Antibody variants against hydroxyisourate hydrolase

An arginine on a strand of hydroxyisourate hydrolase from Rhodobacterales marked the site, where it met acidic side chains of the starting antibody Fv. All structures and binding outcomes here were computed by a model, and none was measured.

Target: MESKTIRFSIHILDGTTGEHAGGVPVELHRVGAHGGREFLSHCVTDTGGRAAVELPACTRLDVVIQSGARFAGNAPAAVTTQAVTLHVALPDGARGVHLPTVIAPNCSSLCWLEAGT

Starting Fv: VH: EVQLVESGGGLVQPGGSLRLSCAASGFISIIDNTHWVRQSPGKGLEWVARIHNFFQLTRYADSVKGRFTISADTSKNTAYLQMNSLRAEDTAIYYCSREPDDETDGLDYWGQGTLVTVSS VL: DIQMTQSPILLSASVGDRVTITCRASQDIDNLLAWYQQRTNGSPRLLIYSASNLYSGVPSRFSGSRSGTDFTLTISSLQPEDEADYYCQQSLRSPWTFGAGTKVEIK

The two are predicted to dock like this:
């Protein structure tokens, strides 16, 4: 019986401006032992570039950042990143994880910070 | 707890340079943002600059663009403000402050400030 | 730039009074507004973030509210230690502009 949740939070900055990146959809999926994905949740960054959601306990997580939604209509003939997917292993007993992120049309930077709650 | 301490203020002639430091002690995350905010004597607060300590993304007030450079050295828990081509209107107490990267949309820790005086 | 118009500039009140300070943004900033307190010879201290969230360790007599681009800081029962300057600040976009401040004096 699950009795514990994990708080996922993200803060996205726009690498082209240095400002908050609002309106960026983020999907979260549990990944099973055989590689199957189970949808867990969806969030969209607010005007401060932030989103947070409570997830059921899991050990393998796919985080899908739909960065292309922010840069649609401004892409010239160059190759553009439409989404960034992170496949991560969460430590046993994790209560909160935070993902600082920078996105741009053709690159991104990110790091993980586990924060207890 | 986090404590921020500014240093490097002083008296300088117009056109001169100063480098301010903001040393952090206690628990602080390398992913936080550092801000510089100034206050002219007896006056209000003016935002100057921001840096994301890890990603090194920077933003500046128009009044200081091209003259001031914010930087952060996460290995030393220290942020800096390099101030060049100083003018009389740059005279102020300079505070450094922290913006946490997560939930708080505000400046939750502030230093005591360091005074910069620009006069001939 | 986003301008923050703060009023009143000076407010004189008695201990126990309800005090209200307002701040108007020149454009929509959602709830990205913070309130700070600065006592004489002190550094600013965060009171309210995201328009209405009370920062940890701040007394519950402080509260914030939003109506469109109008933001309000309320002190429900003024205490002697609340004598200070108060500033709002928007955090939507650079420059992170402050209001001009409100001085609260005890009669």
């Amino acid at each position: 019986m699950e009795s514990k949740t994990i708080r996922f939070s993200i803060h996205i900055l726009d690498g082209t401006t240095g400002e908050h990146a609002g309106g960026v959809p983020v999907e979260l999926h549990r990944v099973g032992a055989h590689g199957g994905r189970e949808f867990l949740s969806h969030c969209v960054t607010d005007t401060g570039g932030r989103a947070a959601v409570e997830l059921p306990a899991c050990t393998r997580l796919d985080v899908v950042i739909q960065s292309g939604a922010r840069f649609a209509g401004n892409a010239p003939a160059a190759v553009t990143t439409q989404a960034v997917t992170l496949h991560v292993a969460l430590p046993d007993g994790a209560r909160g994880v935070h993902l600082p992120t920078v996105i741009a049309p053709n690159c991104s930077s990110l790091c993980w910070l586990e924060a207890g709650t | 707890e986090v404590q921020l301490v500014e240093s490097g203020g002083g008296l300088v002639q117009p056109g001169g340079s100063l480098r301010l430091s903001c040393a952090a002690s206690g628990f602080i995350s390398i992913i936080d943002n550092t801000h510089w905010v100034r206050q002219s004597p007896g006056k209000g607060l003016e935002w100057v600059a921001r840096i994301h300590n890890f990603f090194q993304l920077t933003r500046y007030a128009d009044s200081v663009k091209g003259r001031f450079t914010i930087s952060a050295d996460t290995s030393k828990n220290t942020a800096y403000l390099q101030m060049n081509s100083l003018r009389a209107e740059d005279t102020a107490i300079y505070y450094c402050s922290r913006e946490p990267d997560d939930e708080t949309d505000g400046l939750d820790y502030w230093g005591q400030g360091t005074l910069v005086t620009v006069s001939s | 730039d986003i301008q923050m118009t703060q009023s009143p500039i000076l407010l004189s009140a008695s201990v126990g009074d309800r005090v209200t300070i307002t701040c108007r943004a020149s454009q929509d900033i959602d709830n990205l507004l913070a309130w700070y307190q600065q006592r004489t010879n002190g550094s600013p201290r965060l009171l309210i973030y995201s328009a209405s969230n009370l920062y940890s360790g701040v007394p519950s007599r402080f509260s914030g509210s939003r109506s469109g681009t109008d933001f309000t800081l309320t002190i429900s029962s003024l205490q002697p230690e609340d004598e200070a300057d108060y500033y709002c600040q928007q955090s939507l976009r650079s420059p992170w502009t402050f209001g001009a401040g409100t001085k609260v004096e005890i009669k």

Numbering ran sequentially along each chain, and residues labelled heavy or light are the antibody's. At the start, heavy CDR-H3 faced target Arg50, CDR-H2 covered target Leu13, Pro100 and Val102, and the light chain reached target Glu19, His20 and Thr47.

Benchmarked against the start, the variant with heavy p.Ile31Ala, p.His52Tyr and p.Thr104Gly ranked higher for predicted binding. Heavy Tyr52 kept the histidine's contact with target Leu13 and added target His11, while heavy Ala31 let go of target Pro100 and heavy Gly104 stayed peripheral. The larger ring plausibly filled the space better, though it was not tested alone. This became the running best.

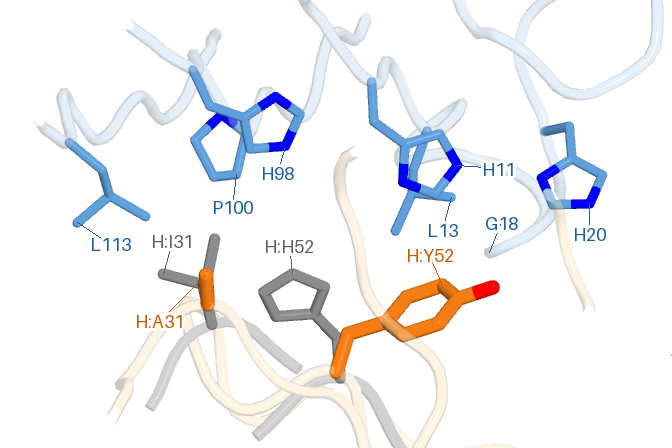
Heavy p.His52Tyr and p.Ile31Ala near target His11, Leu13 and Pro100, with old side chains gray, new ones orange and target residues blue. Dashes in these pictures mark polar contacts in a single prediction; the text goes by what most predictions agree on, which may be fewer bonds.

The predicted affinity conferred by heavy p.Ile30Pro and p.Asn33Ala with light p.Trp96Arg exceeded that of the running best. Heavy Pro30 packed on target Trp112, where isoleucine had made no stable contact, and heavy Ala31 now reached target Pro100. Heavy Ala33 stayed clear of the target, and light Arg96 only grazed target His20. Proline suits aromatic faces and may have steadied CDR-H1. All three mutations were carried into the new running best.

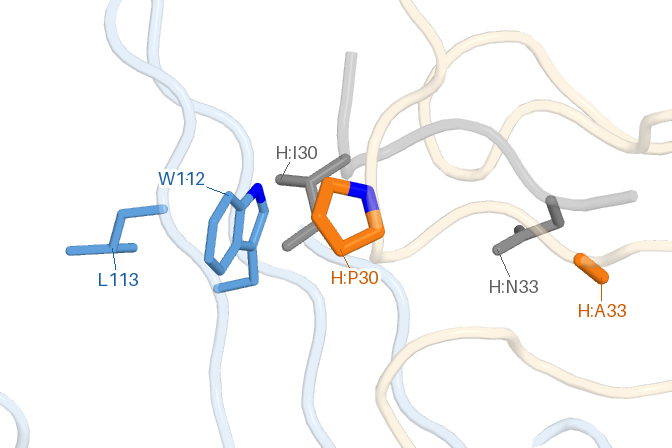
Heavy p.Ile30Pro and p.Asn33Ala near target Trp112 and Leu113.

Heavy p.Tyr52Leu, p.Phe55Tyr and p.Gly104Glu were evaluated next, giving a much looser predicted binder. Heavy Leu52 lost target His11. Heavy Tyr55 hydrogen-bonded to the backbone of target Pro100 and Leu110 but no longer packed on target Leu13, Pro100 or Thr101. The polar bonds apparently did not repay the lost packing.

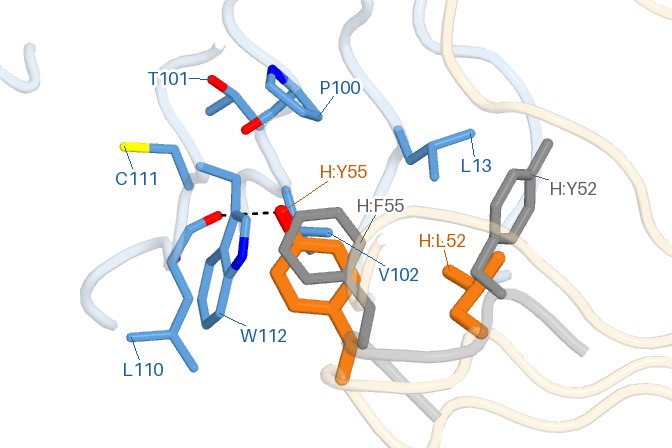
Heavy p.Phe55Tyr and p.Tyr52Leu beside target Leu13, Pro100 and Leu110.

The model estimated that heavy p.Phe55Trp and p.Asp105Phe with light p.Arg93Lys left binding about unchanged. Heavy Trp55 covered the phenylalanine's patch except for target Leu13, light Lys93 still lay against target Glu19, and heavy Phe105 held no contact. The patch seemed to accept a larger aromatic, but the running best stood.

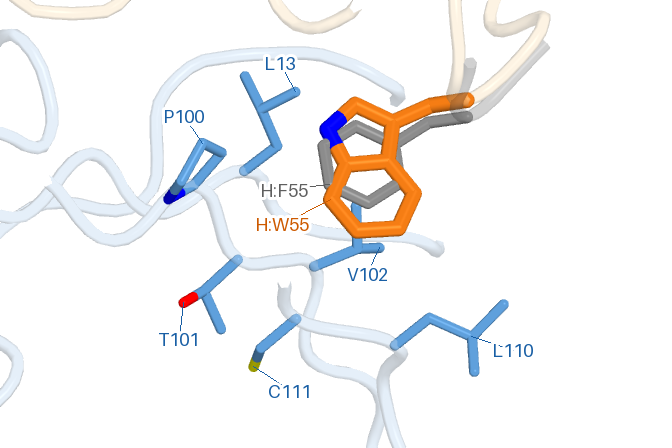
Heavy p.Phe55Trp beside target Pro100, Val102 and Leu110.

For heavy p.Pro30Leu and p.Gly104Arg with light p.Arg96Glu, predicted affinity was flagged down. Heavy Leu30 still met target Trp112, and the other two positions had hardly touched the target. Heavy Asp101 lost its backbone bond to target Arg50 while heavy Asp102 gained one, so CDR-H3 may have shifted.

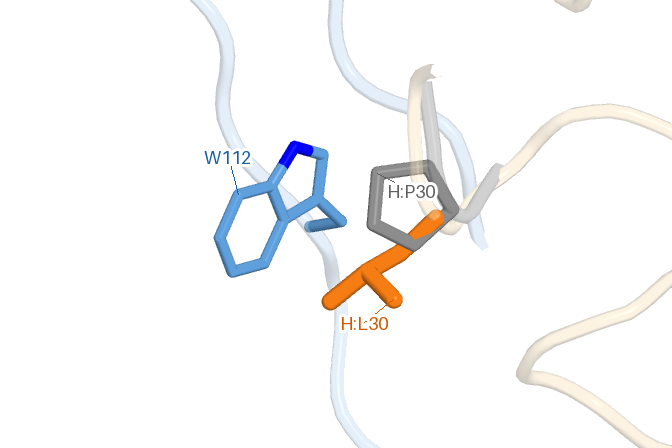
Heavy p.Pro30Leu beside target Trp112.

Against the running best, heavy p.Ala31Val and p.Gly104Thr with light p.Arg96Tyr ranked lower for predicted binding. Heavy Val31 added target Trp112 and light Tyr96 hydrogen-bonded to target Glu19, though heavy Asp102 left target His98. The contacts did not readily explain the decline.

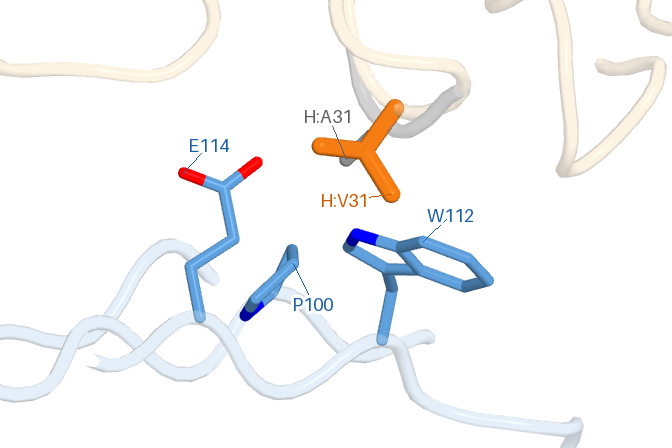
Heavy p.Ala31Val near target Pro100 and Trp112.

The expected affinity from heavy p.Pro30Leu with light p.Asp30Leu and p.Ser94Arg trailed the running best by far. Light Arg94 traded the serine's backbone and side-chain hydrogen bonds to target Glu19 for a salt bridge. Light Leu30 could not hydrogen-bond to target Thr47, light Leu32 came off target Thr47 and Gly48, and heavy Leu30 missed target Trp112. Short polar side chains seemed to seat the light chain better.

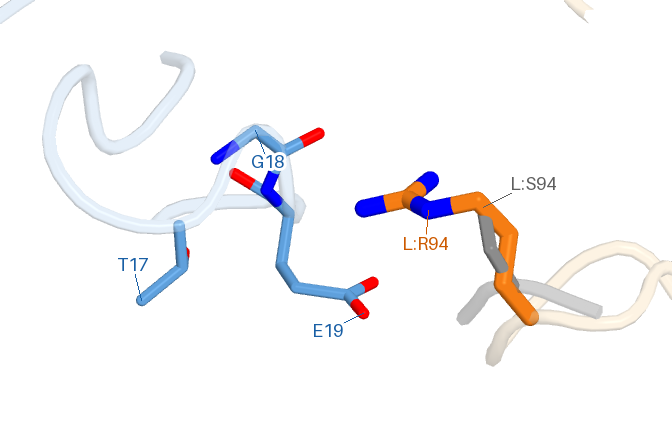
Light p.Ser94Arg beside target Thr17, Gly18 and Glu19.

With heavy p.Arg50His, p.Tyr52Leu and p.Leu57Tyr, the resulting binder was predicted to be far looser. Heavy His50, shorter and mostly neutral, lost the arginine's salt bridge to target Glu19 and its bond to the target Gly18 backbone. Heavy Leu52 again missed target His11, and heavy Tyr57 exchanged target Leu13 for Gly15.

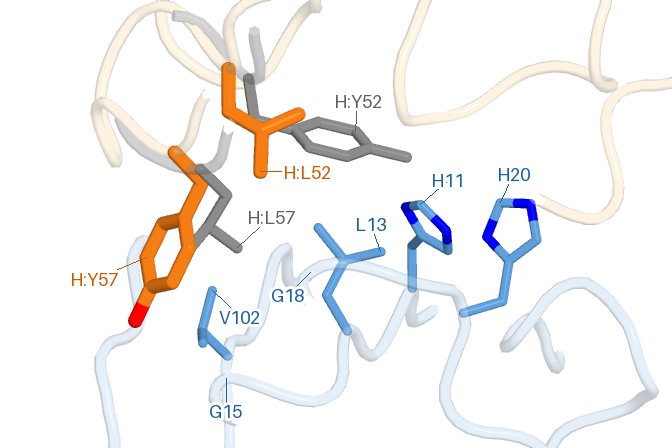
Heavy p.Leu57Tyr and p.Tyr52Leu near target His11, Leu13 and Gly15.

The model estimated that heavy p.Tyr52Gly with light p.Ser91Leu and p.Leu92Glu greatly diminished binding. It could not place the antibody reliably, so the new contacts were unknown. Glycine removed the ring that had lain on target His11 and Leu13, and the added glutamate may have repelled target Glu19.

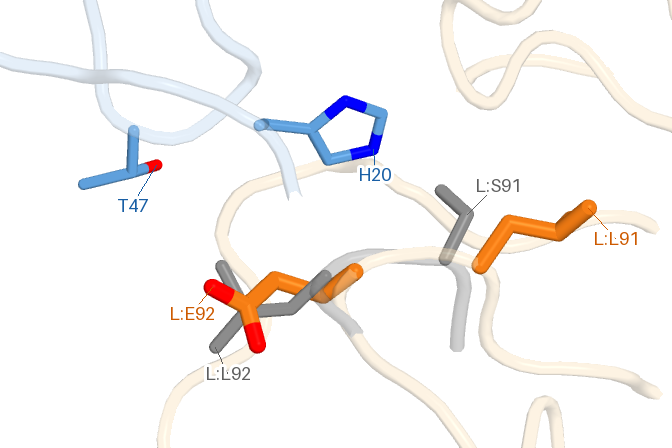
Light p.Leu92Glu and p.Ser91Leu near target His20 and Thr47.

Heavy p.Arg50Lys, p.Phe55Ala and p.Asp101Gln sent predicted affinity sharply down. Heavy Lys50 preserved the arginine's contacts, and heavy Gln101 lost only the side-chain bond to target His98. Heavy Ala55 retained just target Val102 from the broad hydrophobic patch. The missing ring was the likeliest cause, even though heavy Phe54 moved onto part of that surface.

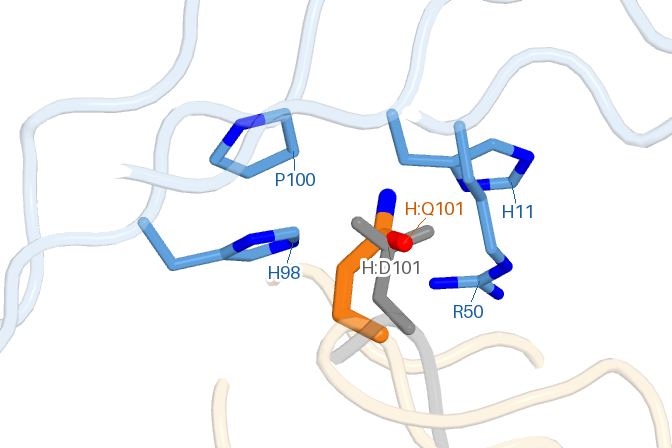
Heavy p.Asp101Gln among target His11, Arg50, His98 and Pro100.

Compared with the running best, heavy p.Pro30Gly, p.Ala31Gly and p.Glu99Pro ranked lower for modelled binding. The glycines gave up target Trp112 and Pro100, and heavy Asp101 lost target His11. New salt bridges from CDR-H3 to target Arg7 and Arg50 apparently did not compensate.

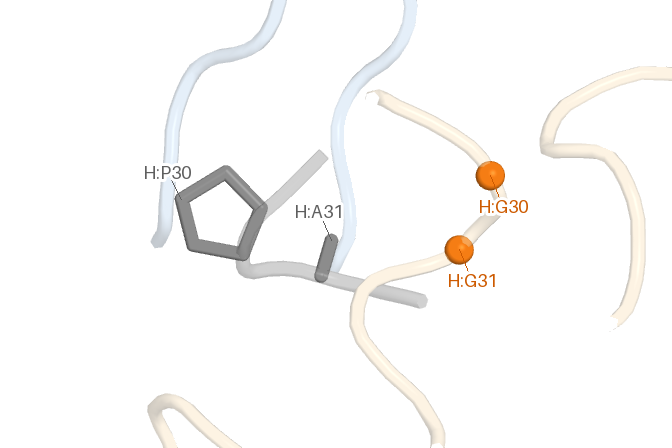
Heavy p.Ala31Gly and p.Pro30Gly, with the old binder laid onto the new pose.

The predicted affinity conferred by heavy p.Pro30Ile and p.Tyr52His with light p.Arg96Tyr fell far short of the running best. Heavy His52 reached target Leu13 but not His11, and heavy Ile30 left target Trp112. Light Tyr96 bonded to target Glu19, while heavy Arg50 lost its salt bridge there.

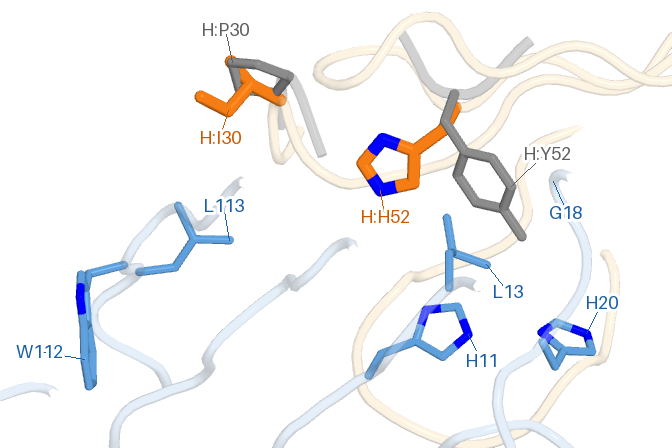
Heavy p.Tyr52His and p.Pro30Ile near target His11, Leu13 and Trp112.

Heavy p.Pro30Ile and p.Ala31Ile with light p.Arg96Tyr yielded a looser predicted binder. Both isoleucines packed on target Trp112 and light Tyr96 again bonded to target Glu19, so the contacts explained little. The preceding variant, which shared two of these mutations, had fallen further, suggesting that losing heavy Tyr52 cost more than enlarging heavy Ala31.

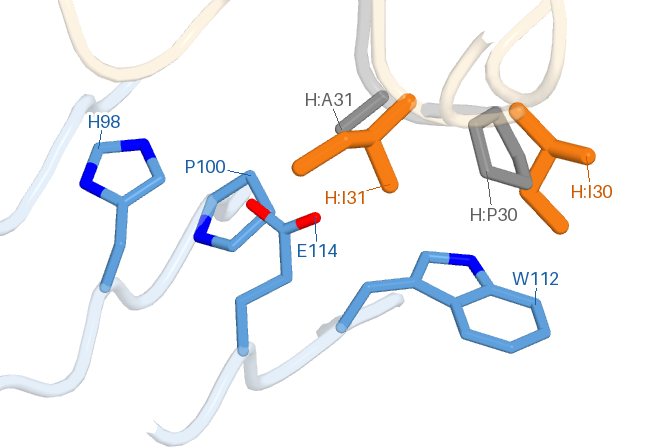
Heavy p.Ala31Ile and p.Pro30Ile near target Pro100 and Trp112.

By the model's estimate, heavy p.Pro30Ile and p.Pro100Asp with light p.Leu92Arg hardly changed binding. Heavy Ile30 lost target Trp112, heavy Asp100 stayed at the edge of target Arg50, and light Arg92 gained target Thr47. Proline at heavy 30 thus looked replaceable, at least in this company. The running best was kept.

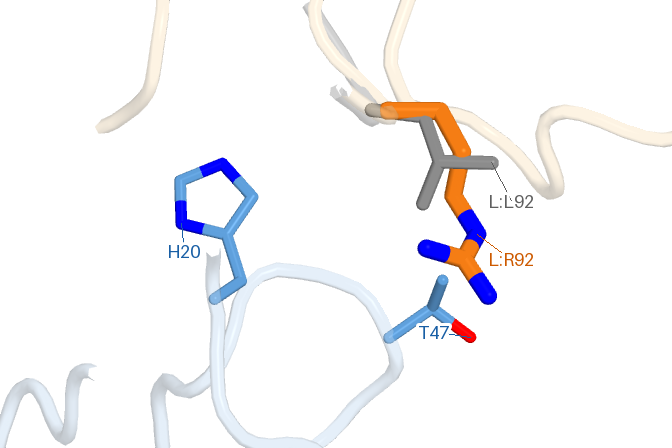
Light p.Leu92Arg near target His20 and Thr47.

For heavy p.Ala31Ile and p.Tyr52Leu with light p.Ser91Tyr, predicted affinity was flagged far down. Heavy Ile31 kept target Pro100, and light Tyr91 kept the backbone bond to target His20. Heavy Leu52 once more lacked target His11, and the links from heavy Arg50 to target Glu19 and heavy Leu57 to target Leu13 disappeared. The tyrosine may have helped position its CDR-H2 neighbours.

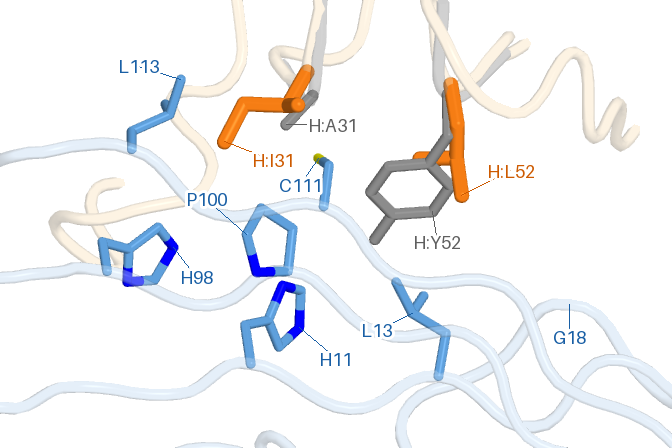
Heavy p.Ala31Ile and p.Tyr52Leu near target His11, Leu13 and Pro100.

Benchmarked against the running best, heavy p.Asp101Ser, p.Asp102Tyr and p.Asp105Ser ranked about equally for predicted binding and were not adopted. Heavy Ser101 lost target His11 but kept the bonds to target Arg50 and His98. Heavy Tyr102 bonded to target Arg7 and removed a negative charge near target Glu114, while heavy Ser105 bonded to target Arg50. Neutral hydrogen bonding seemed sufficient here.

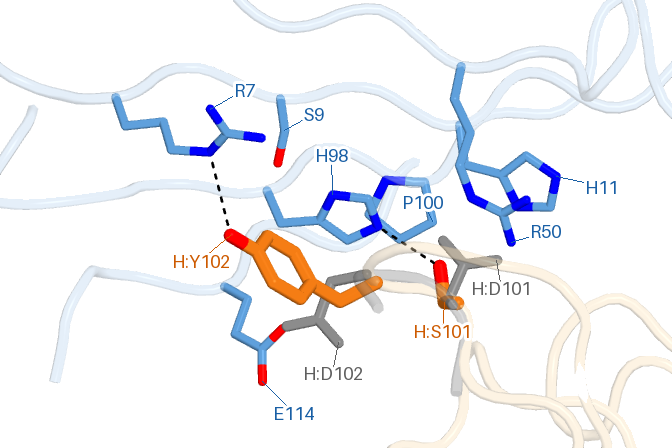
Heavy p.Asp101Ser and p.Asp102Tyr near target Arg7, Arg50 and His98.

The expected affinity from heavy p.Tyr52Arg and p.Leu57Arg with light p.Leu32Tyr lagged far behind the running best. Heavy Arg52 lost target His11, heavy Arg57 lost its packing on target Leu13 and Val102, and heavy Arg50 released target Gly18 and Glu19. Light Tyr32 bonded to target Asp46, but light Asp30 now sat near that like charge. Arginines probably suited the hydrophobic patch poorly.

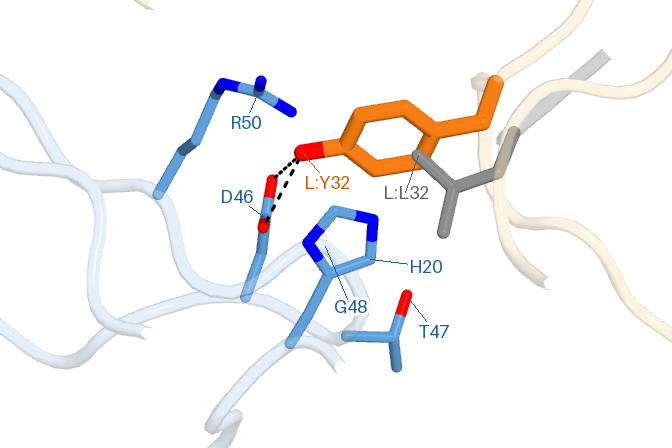
Light p.Leu32Tyr near target Asp46, Thr47 and Gly48.

The overall best was the second variant, with a confidently modelled interface and predicted binding far above the start. It carried heavy p.Ile30Pro, p.Ile31Ala, p.Asn33Ala, p.His52Tyr and p.Thr104Gly, and light p.Trp96Arg.

Final Fv: VH: EVQLVESGGGLVQPGGSLRLSCAASGFISPADATHWVRQSPGKGLEWVARIYNFFQLTRYADSVKGRFTISADTSKNTAYLQMNSLRAEDTAIYYCSREPDDEGDGLDYWGQGTLVTVSS VL: DIQMTQSPILLSASVGDRVTITCRASQDIDNLLAWYQQRTNGSPRLLIYSASNLYSGVPSRFSGSRSGTDFTLTISSLQPEDEADYYCQQSLRSPRTFGAGTKVEIK

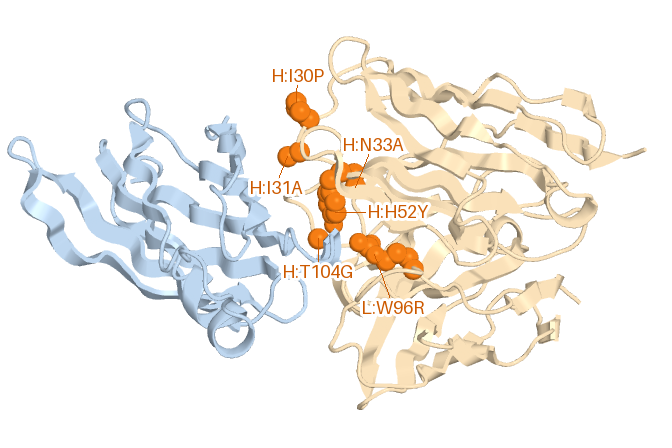
The final complex, with the target pale blue, the binder pale orange and side chains differing from the start as orange spheres.

The predictions favored an aromatic, hydrophobic core: tyrosine at heavy 52 across target His11 and Leu13, phenylalanine or tryptophan at heavy 55 over target Pro100, Val102 and Leu110, and leucine at heavy 57. Around it, they favored a long positive side chain at heavy 50 for target Glu19, short polar residues at light 94 and light 30 for target Glu19 and Thr47, and a small hydrogen-bonding residue at heavy 101 for target His98. Alanine at heavy 31 and arginine at light 96 appeared worth keeping, though the contacts did not show why. Mutations always came in groups, so these assignments remained inferences. The predictions argued most consistently against replacing heavy Tyr52, and also against shrinking heavy Phe55, putting charge on the hydrophobic patch, or giving up close packing for a new polar bond.